Nanobody variants against ribosomal protein uL24

The target was bacterial large ribosomal subunit protein uL24.

Target sequence: MSNFEKNAKHPVLGSKIRKGDKVYVITGKDKGKTGSVLRVYGKTGRVLIQGINLVKKHVKPGKVSKEGGIINVEKSIAISNVMLFNDKLDRPVRLGFKLVDAKKYRLIRKNGEVLEK

Starting nanobody, numbered sequentially along the chain: EVQLVESGGGVVQPGRSLRLSCAASGFTLSDYVMHWVRQAPGKGLEWIGNIGGDGGGTYNPSLKSLVTISRDDSTNTLYLQMNSLRAEDTAIYYCARDDVPDDDDDDDDYRFSWGKGTLVTVSS

Computed backbone of the complex, before any changes:
């Protein structure tokens, strides 16, 4: 098998965090927490993560509640503030990618392990 | 076409447990963050917690030890288990779908699709 990553003149292109990934928050008020990615906002470079950056949202008076109220919801954070969390290594990891049969797969940079998704 | 129908409410004695159900139709529960919210008589809405597609959830810290949110994907039904019920838990209980916007707009554009609620009365 060729060492495709080693033969390239250019750096391996960075990979993107995807919906469903377990991620680790590297900075901010939720530093050190992990959570599953609910949505990725590609245009703004932000990510919504289950249990991360919970904020109070005022729900307007309406047909459910005449007085409204406050509900906690996740609010997006910058994607640069997270890293993929690898369960096998039990730590955050940096990602690259590799082409296999014209399909792009993510890999862990330090050990070259390819992620199925 | 989105419908949420809560059930399982009623009169229950203090100290007992109760499981509420929320039958969802028109969408797949696991595609959304789902919330449980309650409203005591004469008060505003109180958030109980949520559950995401992976089954993980976040809870109101004041209720965390008393409640569990779960989901049965085969029946598309959301559950709220409540333990050690007290008179102060008397409320209408709602499930809600979090309609997270497609674009990352700031904050105040969150929308919810609400059920009609089920009344729980805890009475000694």
């Amino acid at each position: 098998m060729s060492n495709f990553e080693k033969n390239a003149k250019h750096p391996v292109l960075g990979s993107k965090i995807r919906k469903g990934d377990k991620v680790y928050v590297i900075t901010g008020k939720d530093k050190g927490k992990t959570g599953s990615v609910l949505r990725v906002y590609g245009k703004t470079g932000r990510v919504l993560i289950q249990g991360i950056n919970l904020v109070k949202k005022h729900v307007k008076p309406g047909k459910v509640s005449k007085e409204g109220g406050i509900i906690n919801v996740e609010k997006s954070i910058a994607i640069s503030n997270v890293m993929l969390f690898n369960d096998k290594l039990d730590r955050p990891v940096r990602l690259g990618f590799k082409l296999v049969d014209a399909k792009k797969y993510r890999l862990i940079r330090k050990n070259g392990e390819v992620l199925e998704k | 076409e989105v419908q949420l129908v809560e059930s399982g409410g009623g009169v229950v004695q203090p100290g007992r447990s109760l499981r509420l159900s929320c039958a969802a139709s028109g969408f797949t529960l696991s595609d959304y963050v789902m919330h449980w919210v309650r409203q005591a008589p004469g008060k505003g809405l109180e958030w109980i917690g949520n559950i995401g597609g992976d089954g993980g959830g976040t809870y109101n810290p004041s209720l965390k030890s008393l409640v569990t949110i779960s989901r049965d994907d085969s029946t598309n039904t959301l559950y709220l288990q409540m333990n050690s019920l007290r008179a102060e838990d008397t409320a209408i209980y709602y499930c809600a779908r979090d309609d997270v916007p497609d674009d990352d707009d700031d904050d105040d554009d969150y929308r919810f699709s609400w059920g009609k609620g089920t009344l729980v009365t805890v009475s000694s």

All structures and outcomes here were predicted, not measured, and real binding may differ.

Step 1. The binder swaps, both in CDR3, were valine 100 to phenylalanine and aspartate 109 to glycine. Val100 had touched target Leu48 and hydrogen-bonded through its backbone to Arg39; Asp109 had no steady partner. Predicted affinity was flagged up, making this the incumbent. Phe100 lay against target Leu38, Arg39 and Leu48, its ring plausibly covering more hydrophobic surface, though neither swap was tested alone.

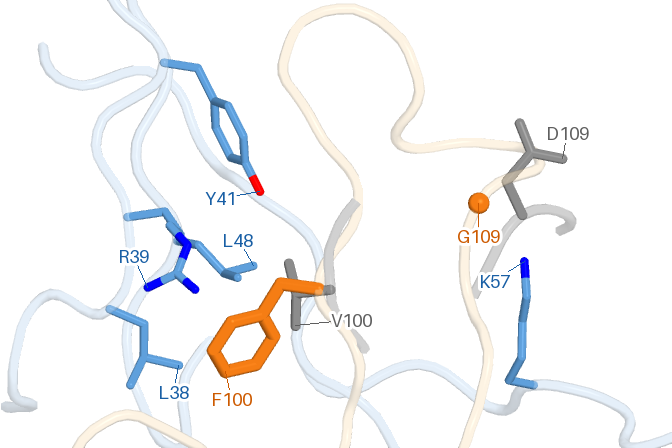
Valine 100 to phenylalanine and aspartate 109 to glycine (old gray, new orange), with target Leu38, Arg39, Leu48 and Lys57 (blue). Each close-up shows one of several predicted models, with close polar atoms joined by dashes; some don't hold up in repeat predictions, and the text doesn't count them.

Step 2. Binder glycine 57 went to tyrosine, phenylalanine 100 to leucine and aspartate 107 to glutamate. Phe100 had covered the target leucines, while Gly57 and Asp107 grazed target Gln50 and Lys57, respectively. The modelled grip loosened. Leu100 kept target Leu48 but lost Leu38, a possible cause.

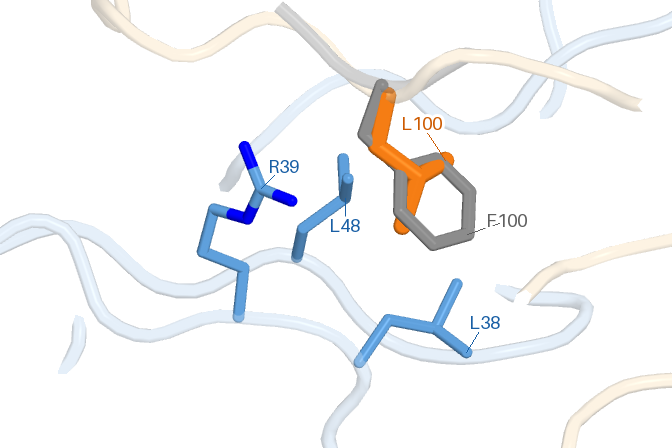
Phenylalanine 100 to leucine, with target Leu38, Arg39 and Leu48.

Step 3. Binder aspartate 54 went to arginine, aspartate 102 to serine and aspartate 104 to proline. Asp54, in CDR2, had hydrogen-bonded to target Ser36 and Gln50; the others brushed target Tyr41 and Thr44. The computed effect was favorable, and this became the incumbent. Arg54 bonded to target Ser36 and the Gly20 backbone, while Pro104 nestled against target Tyr41, Thr44 and Arg46. Either arginine's reach or proline's compact ring could have helped.

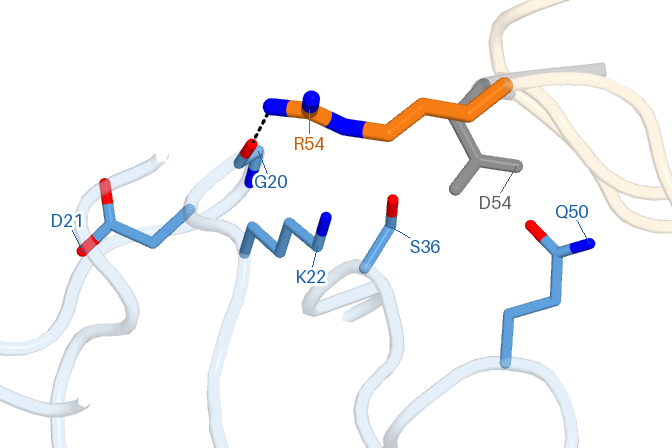
Aspartate 54 to arginine, with target Gly20, Lys22, Ser36 and Gln50.

Step 4. Binder glycine 52 went to leucine, phenylalanine 100 to methionine and arginine 111 to glycine. Gly52 had skimmed target Gln50, Phe100 covered the target leucines, and Arg111 lacked a steady contact. Predicted affinity fell far below the incumbent's. Met100 kept both leucines and Leu52 met target Leu38, Gln50 and Glu74, but binder Val33, Gly53 and Arg54 lost contacts. The bulk at 52 may have displaced its neighbors.

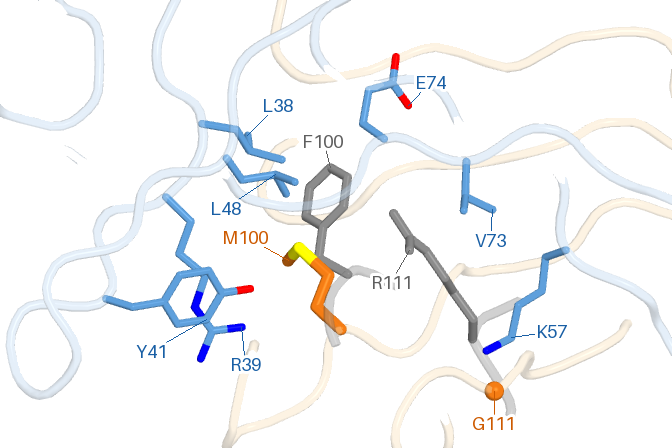
Phenylalanine 100 to methionine and arginine 111 to glycine, with target Leu38, Leu48 and Val73.

Step 5. Binder threonine 58 went to proline, aspartate 98 to asparagine and phenylalanine 112 to arginine. Thr58 had touched target Leu54, Asp98 sat near target Glu74, and Phe112 rested on target Val59, Ile71 and Val73. Predicted affinity was flagged sharply down. No reliable binding arrangement emerged; placing a charge on that hydrophobic patch was one plausible cause.

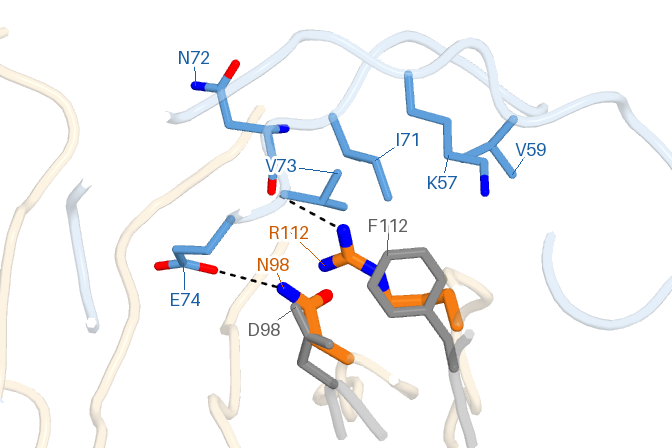
Phenylalanine 112 to arginine and aspartate 98 to asparagine, with target Val59, Ile71, Val73 and Glu74.

Step 6. Binder glycine 52 went to asparagine, serine 102 to tyrosine and arginine 111 to tyrosine. Gly52 had grazed target Gln50, Ser102 brushed target Arg39 and Tyr41, and Arg111 had no lasting partner. The modelled grip loosened greatly. The binder could not be placed with confidence, so contacts offered no explanation, though position 52 had again been enlarged.

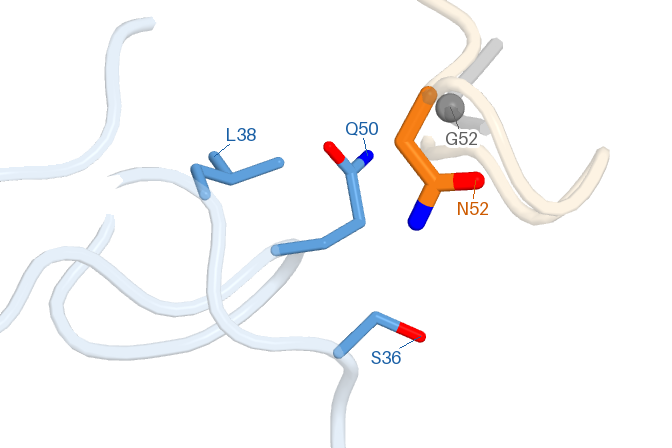
Glycine 52 to asparagine, with target Ser36, Leu38 and Gln50.

Step 7. Binder aspartate 98 went to lysine, serine 102 to tyrosine and proline 104 to aspartate. Asp98 had faced target Glu74, Ser102 skimmed target Arg39 and Tyr41, and Pro104 lay against target Tyr41, Thr44 and Arg46. The computed effect was strongly unfavorable. Lys98 reached target Val73, Tyr102 stayed peripheral, and Asp104 formed a salt bridge with target Arg46. Binder Pro101 lost its backbone bond to target Tyr41, suggesting that the rigid Pro104 had helped shape the loop.

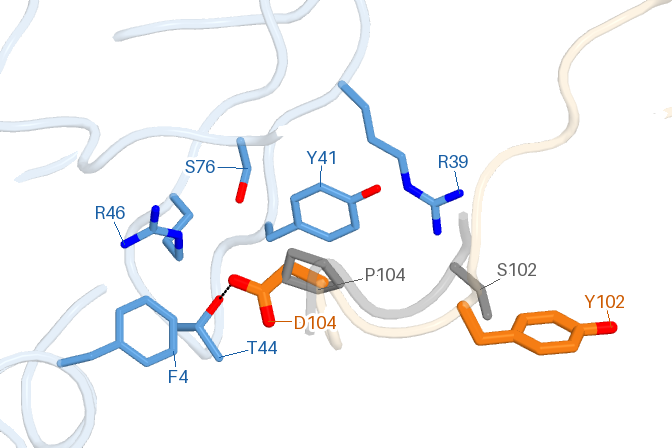
Proline 104 to aspartate and serine 102 to tyrosine, with target Arg39, Tyr41, Thr44 and Arg46.

Step 8. Binder glycine 57 went to threonine and serine 102 to aspartate. Both had made only glancing contact, the first with target Gln50, the second with Arg39 and Tyr41. Predicted affinity fell relative to the incumbent. Asp102 gained a salt bridge to target Arg39, but binder Gly53 lost its backbone bond to target Gln50, perhaps outweighing that gain.

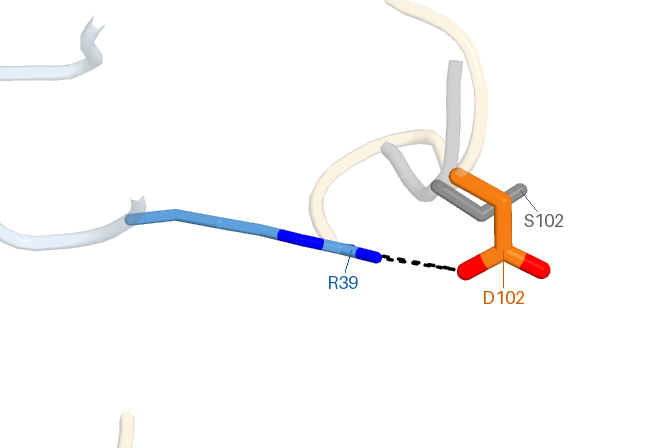
Serine 102 to aspartate, with target Arg39.

Step 9. Binder arginine 54 went to lysine, aspartate 107 to asparagine and phenylalanine 112 to aspartate. Arg54 had engaged target Gly20, Lys22 and Ser36, Asp107 grazed target Lys57, and Phe112 covered target Val59, Ile71 and Val73. Predicted affinity was flagged steeply down. No dependable complex emerged. As in step 5, a charge at 112 was a likely contributor.

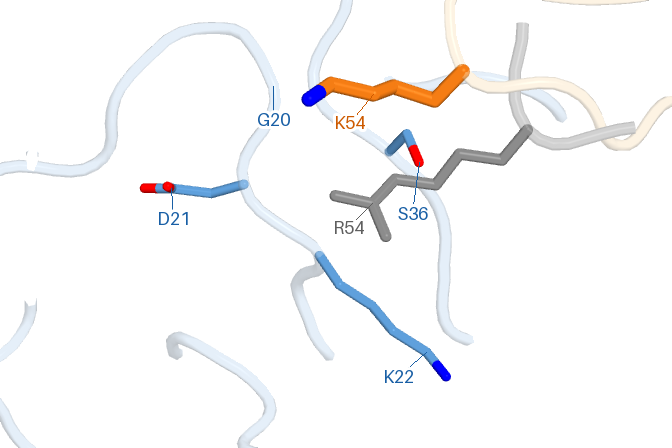
Arginine 54 to lysine, with target Gly20, Lys22 and Ser36.

Step 10. Binder glycine 55 went to aspartate, threonine 58 to asparagine and phenylalanine 100 to tyrosine. The Gly55 backbone had bonded to target Gln50, Thr58 touched target Leu54, and Phe100 covered target Leu38 and Leu48. The modelled grip neither tightened nor loosened appreciably, and the incumbent stayed. Asp55 bonded to target Ser36, Asn58 kept target Leu54, and Tyr100 covered target Leu38, Arg39 and Leu48, suggesting that either ring suited this patch.

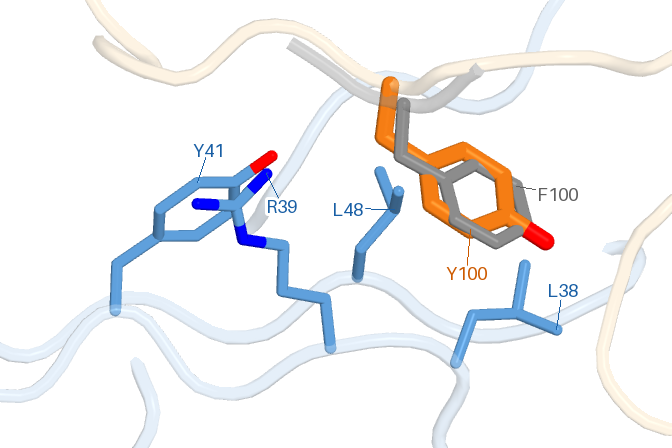
Phenylalanine 100 to tyrosine, with target Leu38, Arg39 and Leu48.

Step 11. Binder glycine 57 went to threonine, aspartate 98 to valine and serine 102 to aspartate. Asp98 had sat near the like charge of target Glu74; the others only brushed target Gln50, Arg39 and Tyr41. The computed effect was favorable, and all three swaps entered the incumbent. Val98 made no steady contact, but binder Asn50 now hydrogen-bonded to target Gln50 and Glu74, and Asp102 paired with target Arg39. Only Val98 separated this variant from step 8, so it accounted for the reversal, probably by relieving charge repulsion.

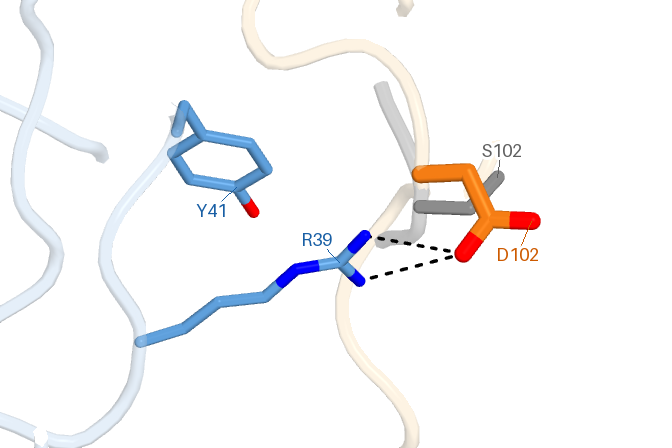
Serine 102 to aspartate, with target Arg39 and Tyr41.

Step 12. Binder arginine 54 went to leucine, tyrosine 110 to arginine and phenylalanine 112 to tryptophan. Arg54 had bonded to the target Gly20 backbone, Tyr110 lay on target Lys57 and Val73, and Phe112 on target Ile71 and Val73. Predicted affinity dropped below the incumbent's. Trp112 added target Val59, but Leu54 lost the hydrogen bond and Arg110 lost the ring's packing, either of which could explain the decline.

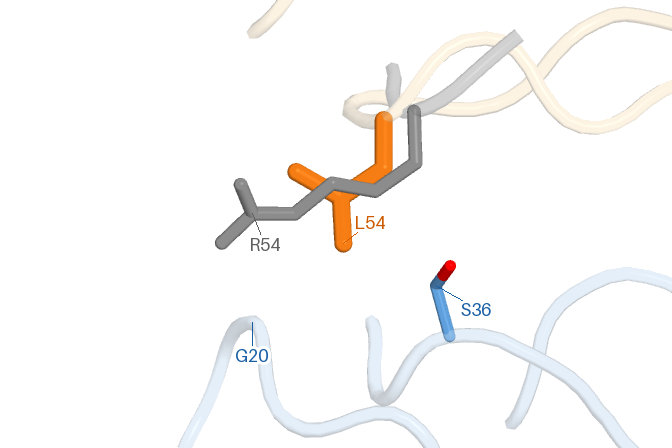
Arginine 54 to leucine, with target Gly20 and Ser36.

Step 13. Binder threonine 58 went to asparagine and aspartate 102 to glutamate. Thr58 had bonded to target Gln50 and touched Leu54; Asp102 paired with target Arg39. Predicted affinity was flagged roughly flat, leaving the incumbent in place. Asn58 lost the hydrogen bond but kept the packing, and Glu102 preserved the salt bridge, so both positions appeared tolerant of similar side chains.

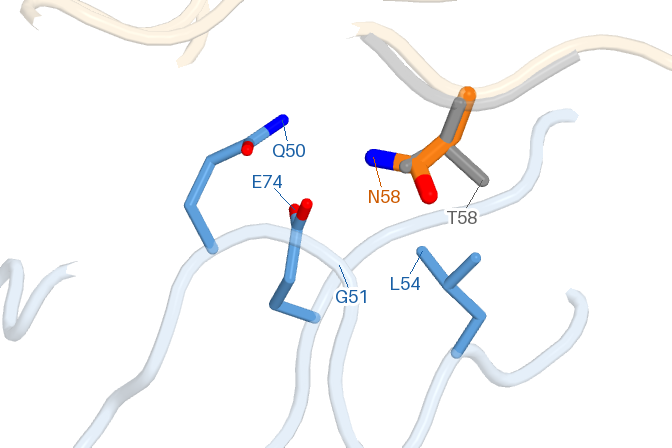
Threonine 58 to asparagine, with target Gln50 and Leu54.

Step 14. Binder threonine 58 went to aspartate, phenylalanine 100 to methionine and tyrosine 110 to phenylalanine. Thr58 had engaged target Gln50 and Leu54, Phe100 touched target Leu38, Leu48 and Glu74, and Tyr110 hydrogen-bonded to that glutamate's backbone. The modelled grip loosened severely. Asp58 only skimmed the surface, Met100 retained just target Leu48, and Phe110 kept its packing without the bond. These losses probably added up.

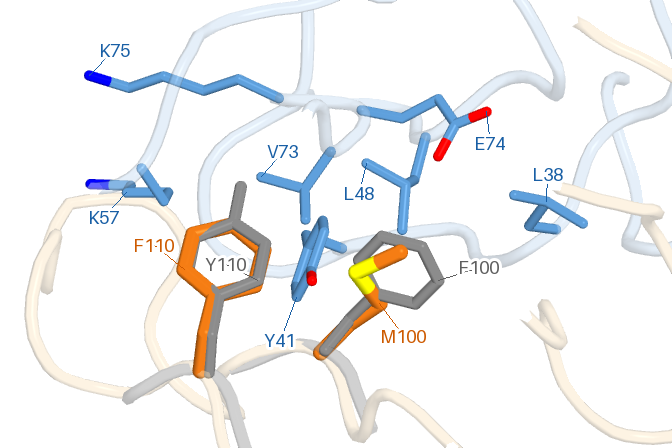
Phenylalanine 100 to methionine and tyrosine 110 to phenylalanine, with target Leu38, Leu48, Lys57, Val73 and Glu74.

Step 15. Binder proline 104 went to tryptophan and tyrosine 110 to threonine. Pro104 had rested on target Tyr41, Thr44 and Arg46, and Tyr110 engaged target Lys57, Val73 and Glu74. Predicted affinity fell against the incumbent. Trp104 merely grazed target Tyr41 and Thr110 kept only target Lys57, suggesting that one was too bulky and the other too short.

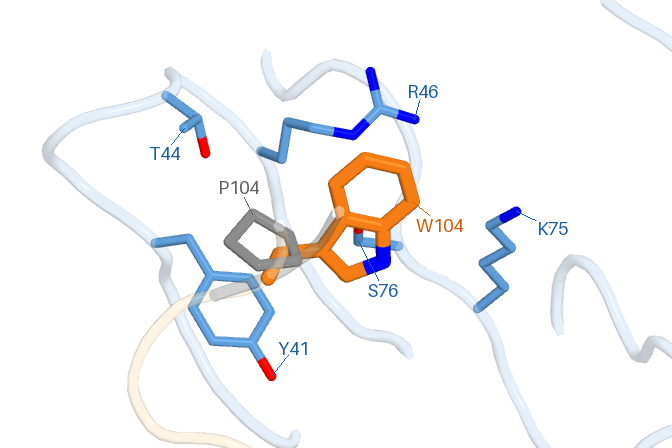
Proline 104 to tryptophan, with target Tyr41, Thr44 and Arg46.

The best design came from step 11 and was predicted to bind far better than the start. It carried Arg54, Thr57, Val98, Phe100, Pro104 and Gly109, with Asp102 restored.

Final sequence: EVQLVESGGGVVQPGRSLRLSCAASGFTLSDYVMHWVRQAPGKGLEWIGNIGGRGGTTYNPSLKSLVTISRDDSTNTLYLQMNSLRAEDTAIYYCARVDFPDDPDDDDGYRFSWGKGTLVTVSS

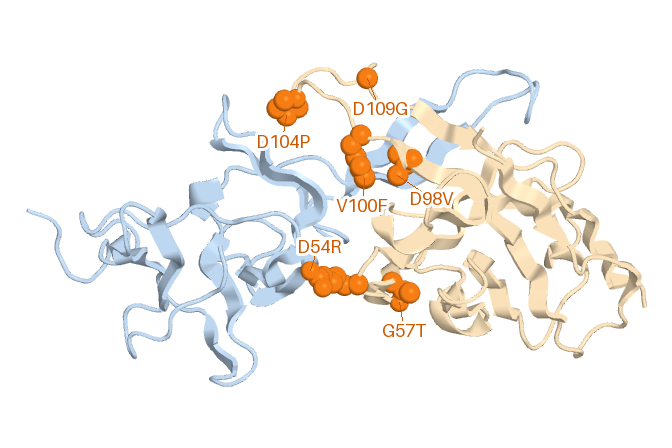
The final complex, target pale blue and binder pale orange, with side chains differing from the start as orange spheres.

Although most swaps were tested in groups, the predictions favored three aromatic residues in the binder's CDR3: phenylalanine or tyrosine at 100 over target Leu38 and Leu48, Tyr110 along target Lys57 and Val73, and Phe112 on target Ile71 and Val73. The binder's unvaried framework residues Val37, Leu45, Trp47 and Trp114 extended this hydrophobic cover. The predictions also favored Arg54 reaching the target Gly20 backbone, Pro104 against target Tyr41 and, most clearly, uncharged valine in place of aspartate at 98 near target Glu74. They disfavored variants that enlarged binder Gly52, put a charge at 112, or removed the rings at 100 or 110.